The target is an ATP synthase F1 complex delta/epsilon subunit N-terminal domain-containing protein from bacteria, possibly represented here by a single domain: MFLDVTMLSPVGVLFEGRARSVIVPGEQGEFEIMPFHKRILSRLVSGQLHIDEKSFPVHRGIIKVNQNRVTIVAEEE

The starting binder is a nanobody (VHH) of 123 residues: DVQLVESGGGLVQPGGSLRLSCVASGFTFSKYIMGWVRQAPGKGLEWVSYIMLVGTALYADSVEGRFAISRDNAKNTLYLQMNRLKPEDTAVYYCAKEYLGFEITEEKLRFIAGQGTQVTVSS

Computed backbone of the complex, before any changes:
């Protein structure tokens, strides 16, 4: 019922823990990841990334989703 | 003209190591996400690893803990250190400049990658 989320940046781990949902700024628009989401690997563009109620600015990044594990790598200008 | 030249492939035994290199020219290397993609015999393309502009890296589950991607922006060079190699790592490995869209087709690979370097893991 939860995603296992890790968000990394050049300065370290920005988030590590469980979440109900992750909303990301994708190339083709914002989209939501919930438990049991299909496997994806997608580029992130400038915008706000939400892990439940927490919000993180992103300028560029990649999201990987596999079997309820979410890995986000992000860089800020 | 964008050019990517992969090297460092070869024949190794299971458990061995190889270091792949990719020299880039024709674009500002430091401004692009770079990555490695591989194609095993008779299989589709599989992403292996991506590295962000200043070094944050992402790995496919099948290689995490065994492979390490790195870049030297001053030398326009991308690297892939491959340790504890397995027969299933046998593939042509391509260095790829930033991809477009959600997936890489073989058609798009020709515009964003080099000619590849063969890695064969066999006893």
């Amino acid at each position: 019922m939860f995603l296992d989320v890790t968000m990394l940046s050049p300065v370290g781990v920005l988030f590590e823990g469980r979440a109900r949902s992750v909303i990301v700024p994708g190339e083709q628009g914002e989209f939501e990841i919930m438990p049991f989401h299909k496997r994806i690997l997608s580029r992130l563009v400038s915008g706000q990334l939400h892990i439940d109620e927490k919000s993180f600015p992103v300028h560029r990044g990649i999201i990987k989703v596999n079997q309820n594990r979410v890995t986000i790598v992000a860089e800020e200008e | 003209d964008v050019q990517l030249v992969e090297s460092g492939g070869g024949l190794v035994q299971p458990g061995g190591s190889l270091r792949l290199s990719c020299v880039a020219s024709g674009f500002t290397f430091s401004k692009y996400i770079m990555g490695w993609v591989r194609q095993a015999p008779g299989k589709g393309l599989e992403w292996v690893s991506y590295i962000m502009l200043v070094g944050t890296a992402l790995y496919a589950d099948s290689v995490e803990g065994r492979f390490a991607i790195s870049r030297d922006n001053a030398k326009n060079t991308l690297y892939l250190q491959m340790n504890r190699l397995k027969p299933e790592d046998t593939a042509v490995y391509y260095c790829a400049k930033e991809y477009l869209g959600f997936e890489i087709t073989e058609e798009k690979l020709r515009f964003i990658a080099g000619q590849g370097t063969q890695v064969t893991v066999s006893s």

The site lies mostly on the target's strands, where hydrophobic Leu41, Ile62 and Val73 are accompanied by charged Arg43, Arg60, Lys64, Arg69 and Glu75. Residues are numbered sequentially along each chain, without an antibody numbering scheme. All structures and binding effects described here are computed predictions, and none is an experimental measurement. Each candidate carries substitutions in the binder and is compared with the reference, the best design up to that point, initially the starting nanobody.

Leu53→Trp/Leu100→Tyr replaces two leucines with aromatic residues. Leu53 rests against target Arg60 and makes a backbone hydrogen bond to target Glu75, while Leu100 only grazes target Arg43. The calculation strongly disfavors the pair. No reliable bound arrangement emerges, so crowding by either ring is only a possible explanation.

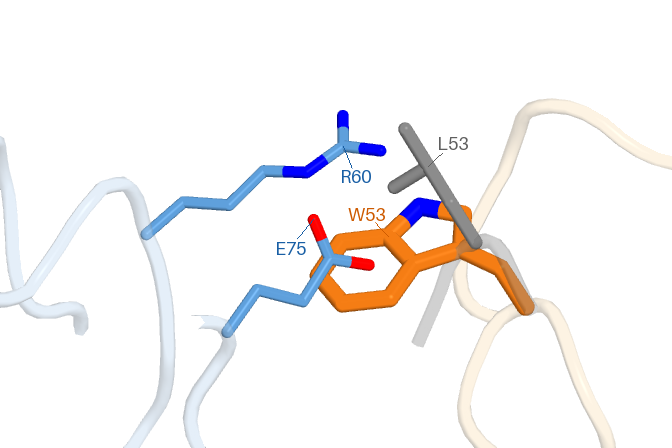
Leu53→Trp beside target Arg60 and Glu75, with the old side chain in gray, the new one in orange and target residues in blue. Here and below, any dashes link polar atoms that lie close in one sampled model; the text counts only contacts that most of the models share.

Tyr99→Trp enlarges a residue that has no consistent contact with the target. Predicted binding is reduced, and the binder cannot be placed with confidence. The contacts offer no explanation, although the tyrosine may help shape its own loop.

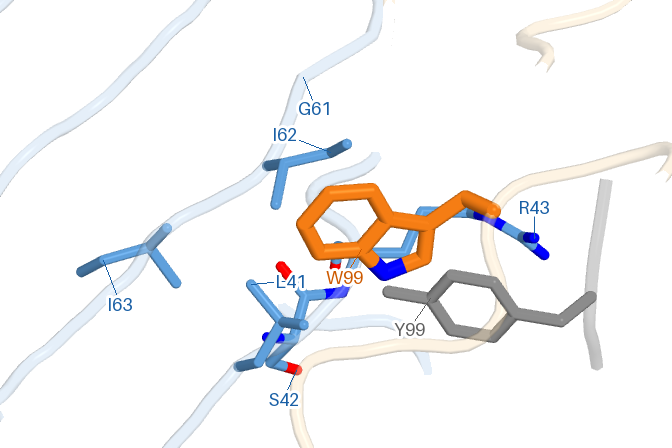
Tyr99→Trp overlaid on the reference pose, with target residues including Leu41, Arg43 and Ile62.

Leu58→Ser/Glu98→Thr introduces two small hydroxyl side chains. Leu58 lies against target Ile62, Lys64, Thr71 and Val73, and Glu98 forms a salt bridge with target Arg43. By the model, this candidate is much less likely to bind. Its placement is uncertain; the loss of hydrophobic bulk, of the charge pair or of both could be responsible.

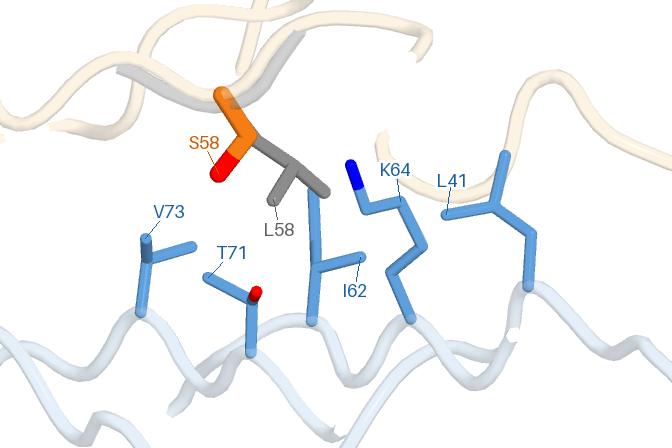
Leu58→Ser overlaid on the reference pose, among target Leu41, Ile62, Lys64, Thr71 and Val73.

Leu53→Glu puts a negative charge where leucine meets target Arg60 and bonds through its backbone to target Glu75. Predicted binding is essentially unchanged, and the starting design remains the reference. Glu53 forms a salt bridge with the arginine, but the backbone bond disappears and binder Thr56 loses contact with target Leu8 and Ser9. The gain and the losses plausibly cancel.

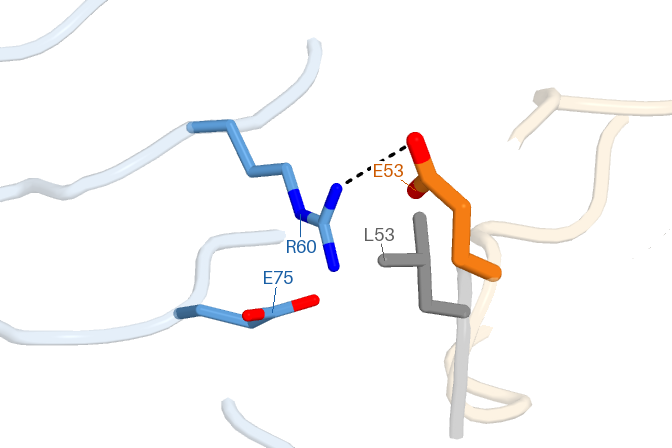
Leu53→Glu with target Arg60 and Glu75.

Leu58→Ile/Leu100→Val alters the leucine on target Ile62, Lys64, Thr71 and Val73, along with the one that brushes target Arg43. The modelled interaction gets stronger, and this candidate becomes the reference. Ile58 keeps the same partners, Val100 now fits against target Leu41, Arg43 and Ile62, and binder Glu64 gains a salt bridge to target Lys64. Both new side chains branch close to the backbone, which may hold them in a better packing geometry, but this comparison does not separate their contributions.

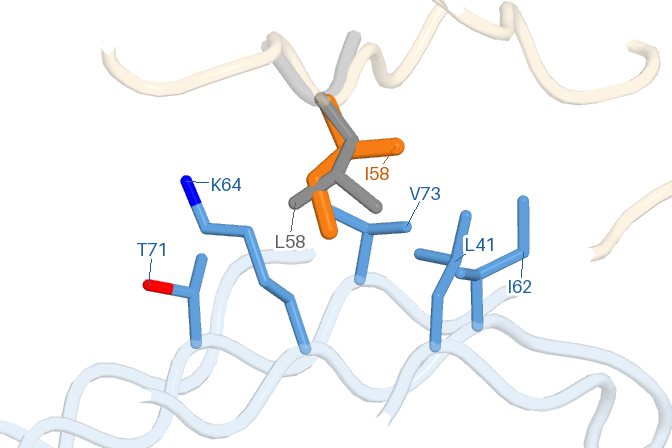
Leu58→Ile among target Leu41, Ile62, Lys64, Thr71 and Val73.

Met52→His changes a side chain that reaches across target Arg60, Gly61, Ile62, Val73 and Glu75. Predicted binding is sharply reduced, with no dependable model of the complex. A rigid, polar ring probably cannot follow this surface as flexible, nonpolar methionine does.

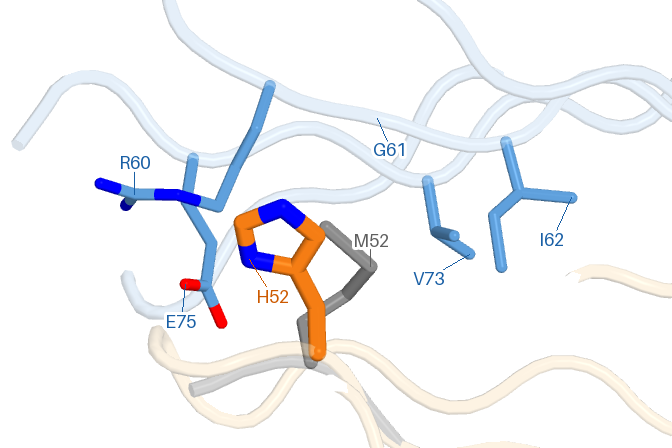
Met52→His overlaid on the reference pose, with target Arg60, Gly61, Ile62, Val73 and Glu75.

Leu53→Tyr/Tyr59→Gln involves two residues with backbone hydrogen bonds, to target Glu75 and Lys64 respectively; Leu53 also touches target Arg60. The combination is heavily disfavored by the calculation. All of these contacts persist, so they do not account for the result.

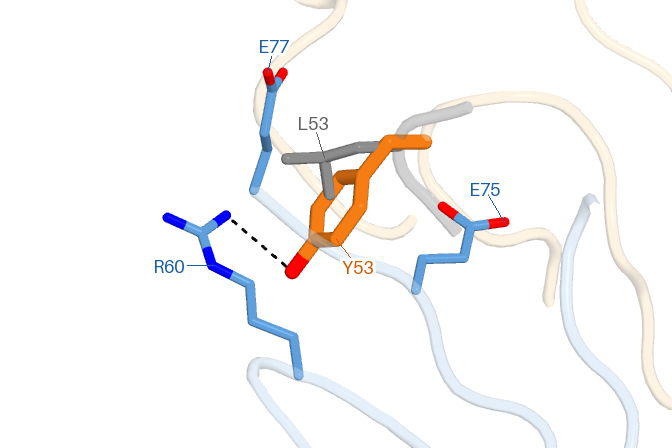
Leu53→Tyr near target Arg60, Glu75 and Glu77.

Thr56→Tyr places a large ring where threonine nestles against target Leu8, Ser9 and Val73. The modelled interaction gets much weaker. Tyr56 touches target Ser9 and Pro10 instead, binder Val54 loses its packing and backbone bond with target Glu75, and binder Ile58 parts from target Val73. The ring appears too large to fit without displacing its neighbors.

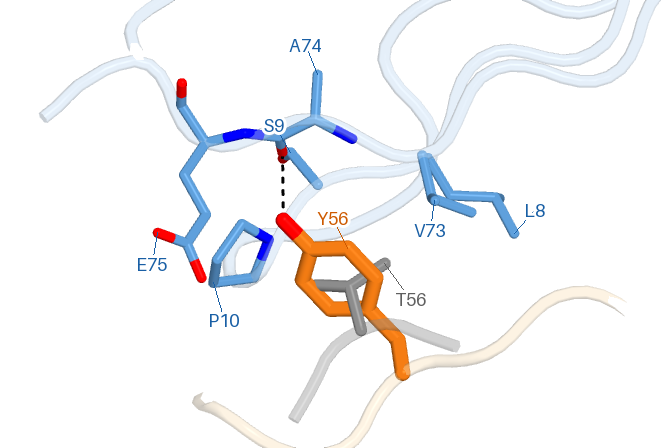
Thr56→Tyr with target residues including Leu8, Ser9, Pro10, Val73 and Glu75.

Tyr50→Ala/Phe102→Pro exchanges two aromatic residues for smaller ones. Tyr50 covers target Leu41 and Ile62, and Phe102 lies along target Arg39, Ile40 and Leu41, where a loop runs into a strand. Predicted binding is greatly reduced, and the model settles on no convincing pose. Lost hydrophobic contact around target Leu41 is a likely cause, and proline may also distort the binder's loop, but neither substitution can be singled out.

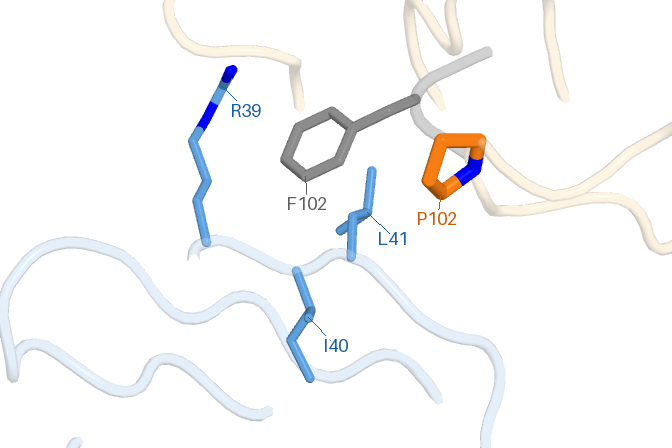
Phe102→Pro beside target Arg39, Ile40 and Leu41.

Ile33→Trp enlarges a residue in only marginal contact with target Arg43 and Ile62. The model rates this candidate less likely to bind. Trp33 reaches target Gly61, Ile62, Val73 and Glu75 and hydrogen-bonds to the glutamate, but binder Val100 loses contact with target Ile62. The tryptophan may compete for surface that binder Met52 and Val100 already cover, so its added contacts bring no net benefit.

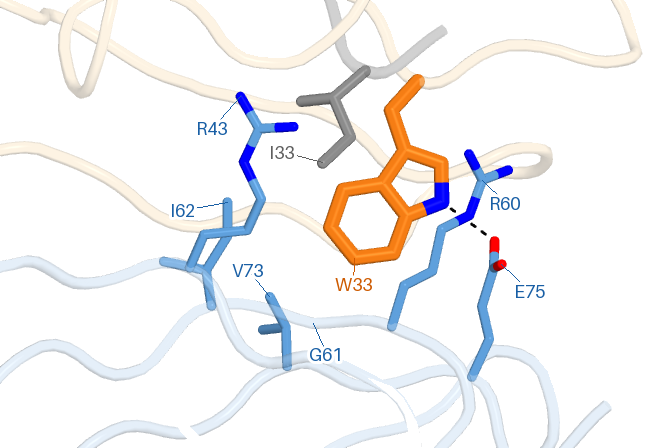
Ile33→Trp with target residues including Arg43, Gly61, Ile62, Val73 and Glu75.

Phe102→Leu puts a branched aliphatic side chain in place of the ring on target Arg39, Ile40 and Leu41. The substitution is favored by the calculation and joins Ile58 and Val100 in the reference. Leu102 touches the same target residues, so the gain does not come from a new partner. Leucine may simply match the shape of this patch more closely while remaining large enough to cover it.

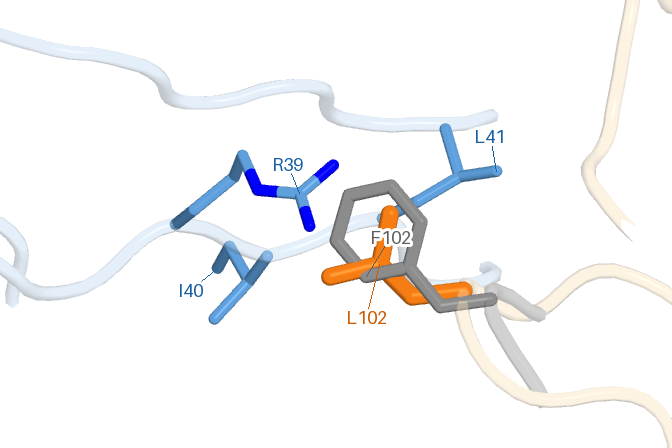
Phe102→Leu with target Arg39, Ile40 and Leu41.

Tyr50→Ile/Val54→Lys replaces the ring over target Leu41 and Ile62 and adds a positive charge where valine touches target Pro10 and makes a backbone hydrogen bond to target Glu75. Predicted binding is improved, and both substitutions pass into the reference. Ile50 contacts only target Ile62, from which binder Ile33 draws back. Lys54 keeps the valine's contacts and also lies against target Glu75. A positive side chain should suit the neighborhood of target Glu75 and Glu77, although no salt bridge is seen, and the gain could belong to either substitution or to both.

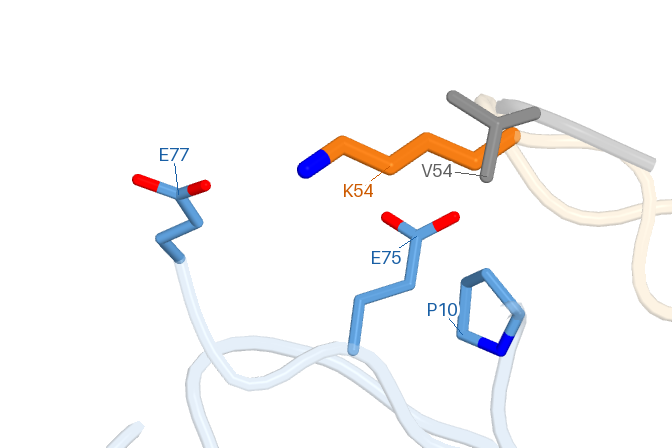
Val54→Lys near target Pro10, Glu75 and Glu77.

Thr56→Val/Glu98→Met makes two polar positions nonpolar. Thr56 sits against target Leu8, Ser9 and Val73, while Glu98 engages target Arg43 through packing, a salt bridge and a backbone hydrogen bond. The modelled interaction gets far weaker. Val56 retains the threonine's partners and adds target Pro10, but Met98 makes no lasting contact, the binder shifts, and its Val100 comes away from target Leu41, Ser42 and Arg43. This pattern suggests that the charge pair anchors the loop, though a contribution from Val56 cannot be excluded.

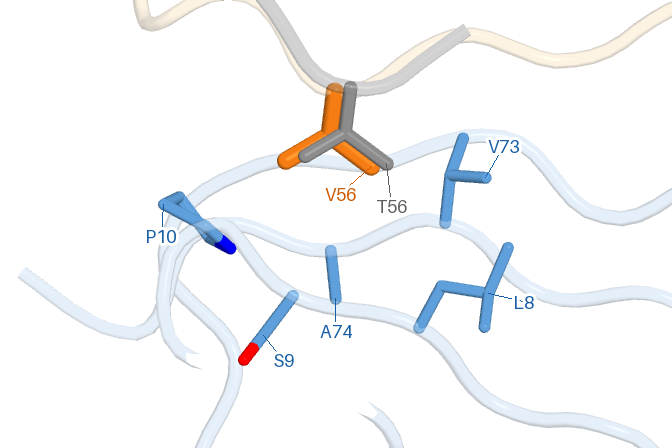
Thr56→Val with target Leu8, Ser9, Pro10, Val73 and Ala74.

Leu102→Ala shortens the side chain on target Arg39, Ile40 and Leu41 to a methyl group. This candidate is less likely to bind, by the model. Ala102 keeps only a glancing contact with target Leu41. Alanine is probably too short to cover the patch, which implies that the earlier gain from leucine reflects fit rather than smallness alone.

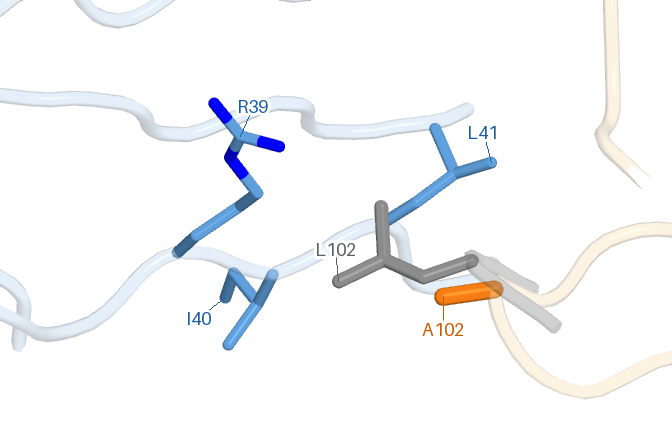
Leu102→Ala beside target Arg39, Ile40 and Leu41.

Val100→Leu restores the starting residue at a position now in contact with target Leu41, Ser42, Arg43 and Ile62. The calculation disfavors the reversal. Leu100 reaches the same residues, but binder Glu98 loses its packing and backbone hydrogen bond with target Arg43. The longer side chain may push the loop slightly away from the arginine. Because it is made alone, this substitution shows that the model prefers valine here in its own right, at least in the present background.

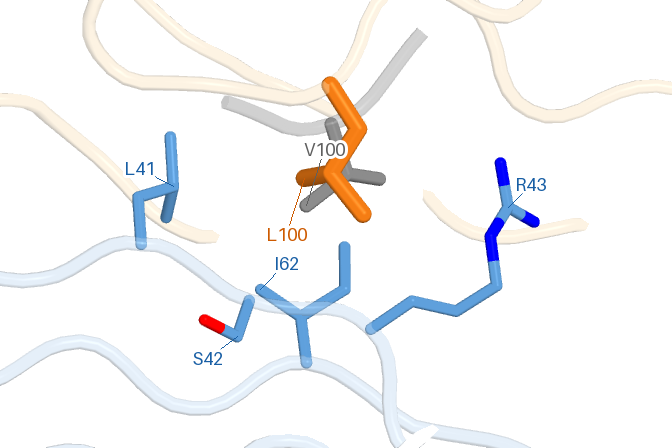
Val100→Leu among target Leu41, Ser42, Arg43 and Ile62.

Met52→Phe/Leu53→Gln changes adjacent residues, the methionine spanning target Arg60, Gly61, Ile62, Val73 and Glu75, and the leucine that touches target Arg60 and makes a backbone bond to target Glu75. Predicted binding is reduced by a wide margin. Phe52 keeps the methionine's partners, but Gln53 only skims the arginine and glutamate, and binder Asp61 loses its salt bridge to target Arg69. A stiff ring may seat the binder differently, or glutamine may be a poor stand-in for leucine; the two effects are not separated.

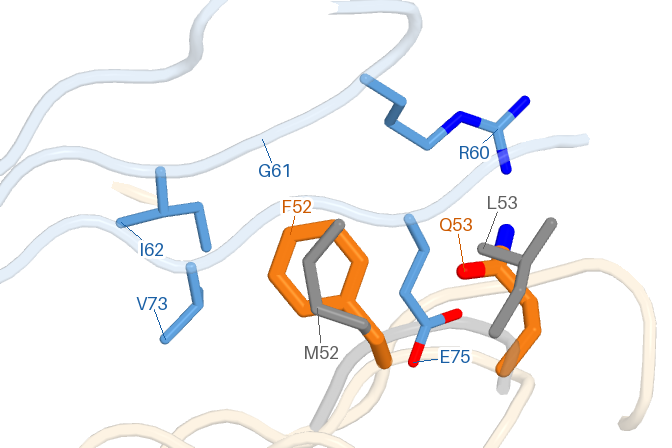
Met52→Phe/Leu53→Gln with target Arg60, Gly61, Ile62, Val73 and Glu75.

Ile33→Leu/Met52→Asn combines an isomeric exchange at the fringe of target Arg43 and Ile62 with a short amide in place of the methionine on target Arg60, Gly61, Ile62, Val73 and Glu75. The model finds this candidate far less likely to bind and gives it no trustworthy placement. Asparagine is plausibly too short and polar for the surface around target Ile62 and Val73, although Leu33 may share the responsibility.

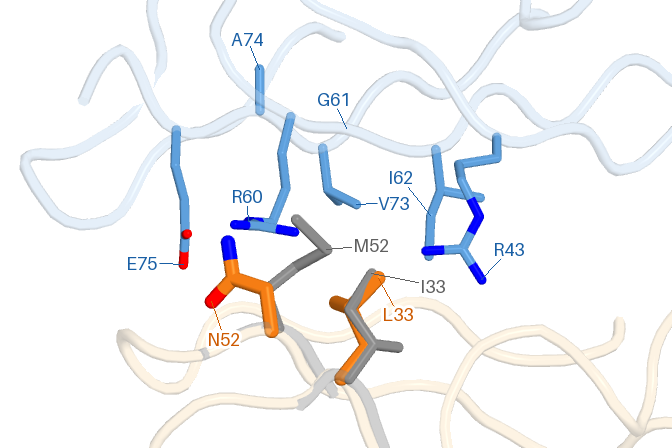
Ile33→Leu/Met52→Asn overlaid on the reference pose, with target residues including Arg43, Arg60, Ile62, Val73 and Glu75.

Met52→Gly removes the side chain that stretches over target Arg60, Gly61, Ile62, Val73 and Glu75. The substitution is strongly disfavored by the calculation, and the bound geometry is left unresolved. Glycine presumably leaves a gap in the middle of the interface and may also loosen the backbone that presents binder Leu53 and Lys54 to target Glu75.

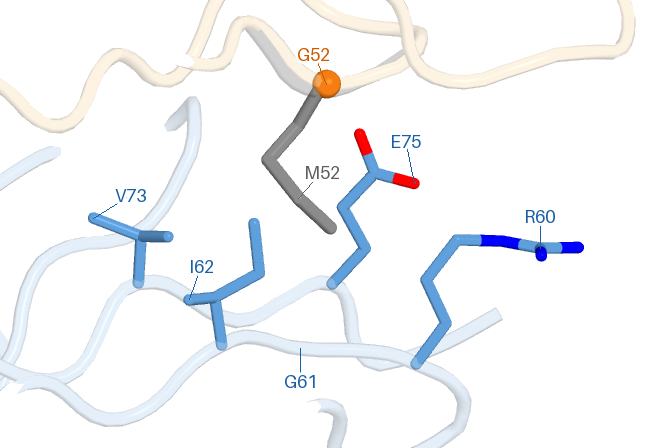
Met52→Gly overlaid on the reference pose, with target Arg60, Gly61, Ile62, Val73 and Glu75.

The best design overall carries Tyr50→Ile/Val54→Lys/Leu58→Ile/Leu100→Val/Phe102→Leu. Its predicted binding is greatly improved over that of the starting nanobody, and its interface is modelled with confidence. Its sequence is: DVQLVESGGGLVQPGGSLRLSCVASGFTFSKYIMGWVRQAPGKGLEWVSIIMLKGTAIYADSVEGRFAISRDNAKNTLYLQMNRLKPEDTAVYYCAKEYVGLEITEEKLRFIAGQGTQVTVSS

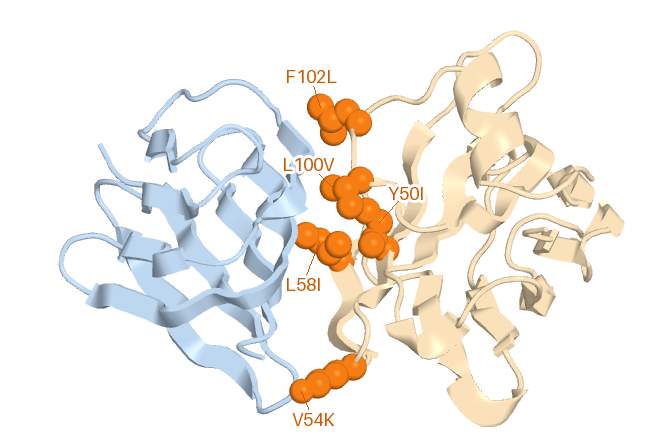
The final complex, with the target in pale blue, the binder in pale orange and the side chains that differ from the start as orange spheres.

Against this target, the predictions favor medium-sized aliphatic side chains over the hydrophobic surface formed by target Leu41, Ile62 and Val73. Flexible binder Met52 appears central, since every candidate that replaces it fares far worse. At binder position 100 valine is preferred to leucine, and at 102 leucine is preferred to both phenylalanine and alanine. Binder Trp47, Ile50 and Ile58 complete this layer, though the two isoleucines are assessed only in pairs with other substitutions and the tryptophan is never varied. Compact Thr56 fills the space beside target Leu8 and Ser9.

Around that layer, the predictions favor complementary charges and intact backbone hydrogen bonds. Binder Glu98 pairs with target Arg43, binder Asp61 with target Lys64 and Arg69, and binder Glu64 with target Lys64. Backbone bonds link binder Leu53 and Lys54 to target Glu75, and binder Tyr59 to target Lys64. Position 53 accepts glutamate about as well as leucine, and lysine is compatible with position 54. The model argues against large rings at binder positions 33 and 56 and against tryptophan at 99, and, on the evidence of paired substitutions only, against aromatic residues at 53, loss of the acid at 98, and alanine at 50 together with proline at 102.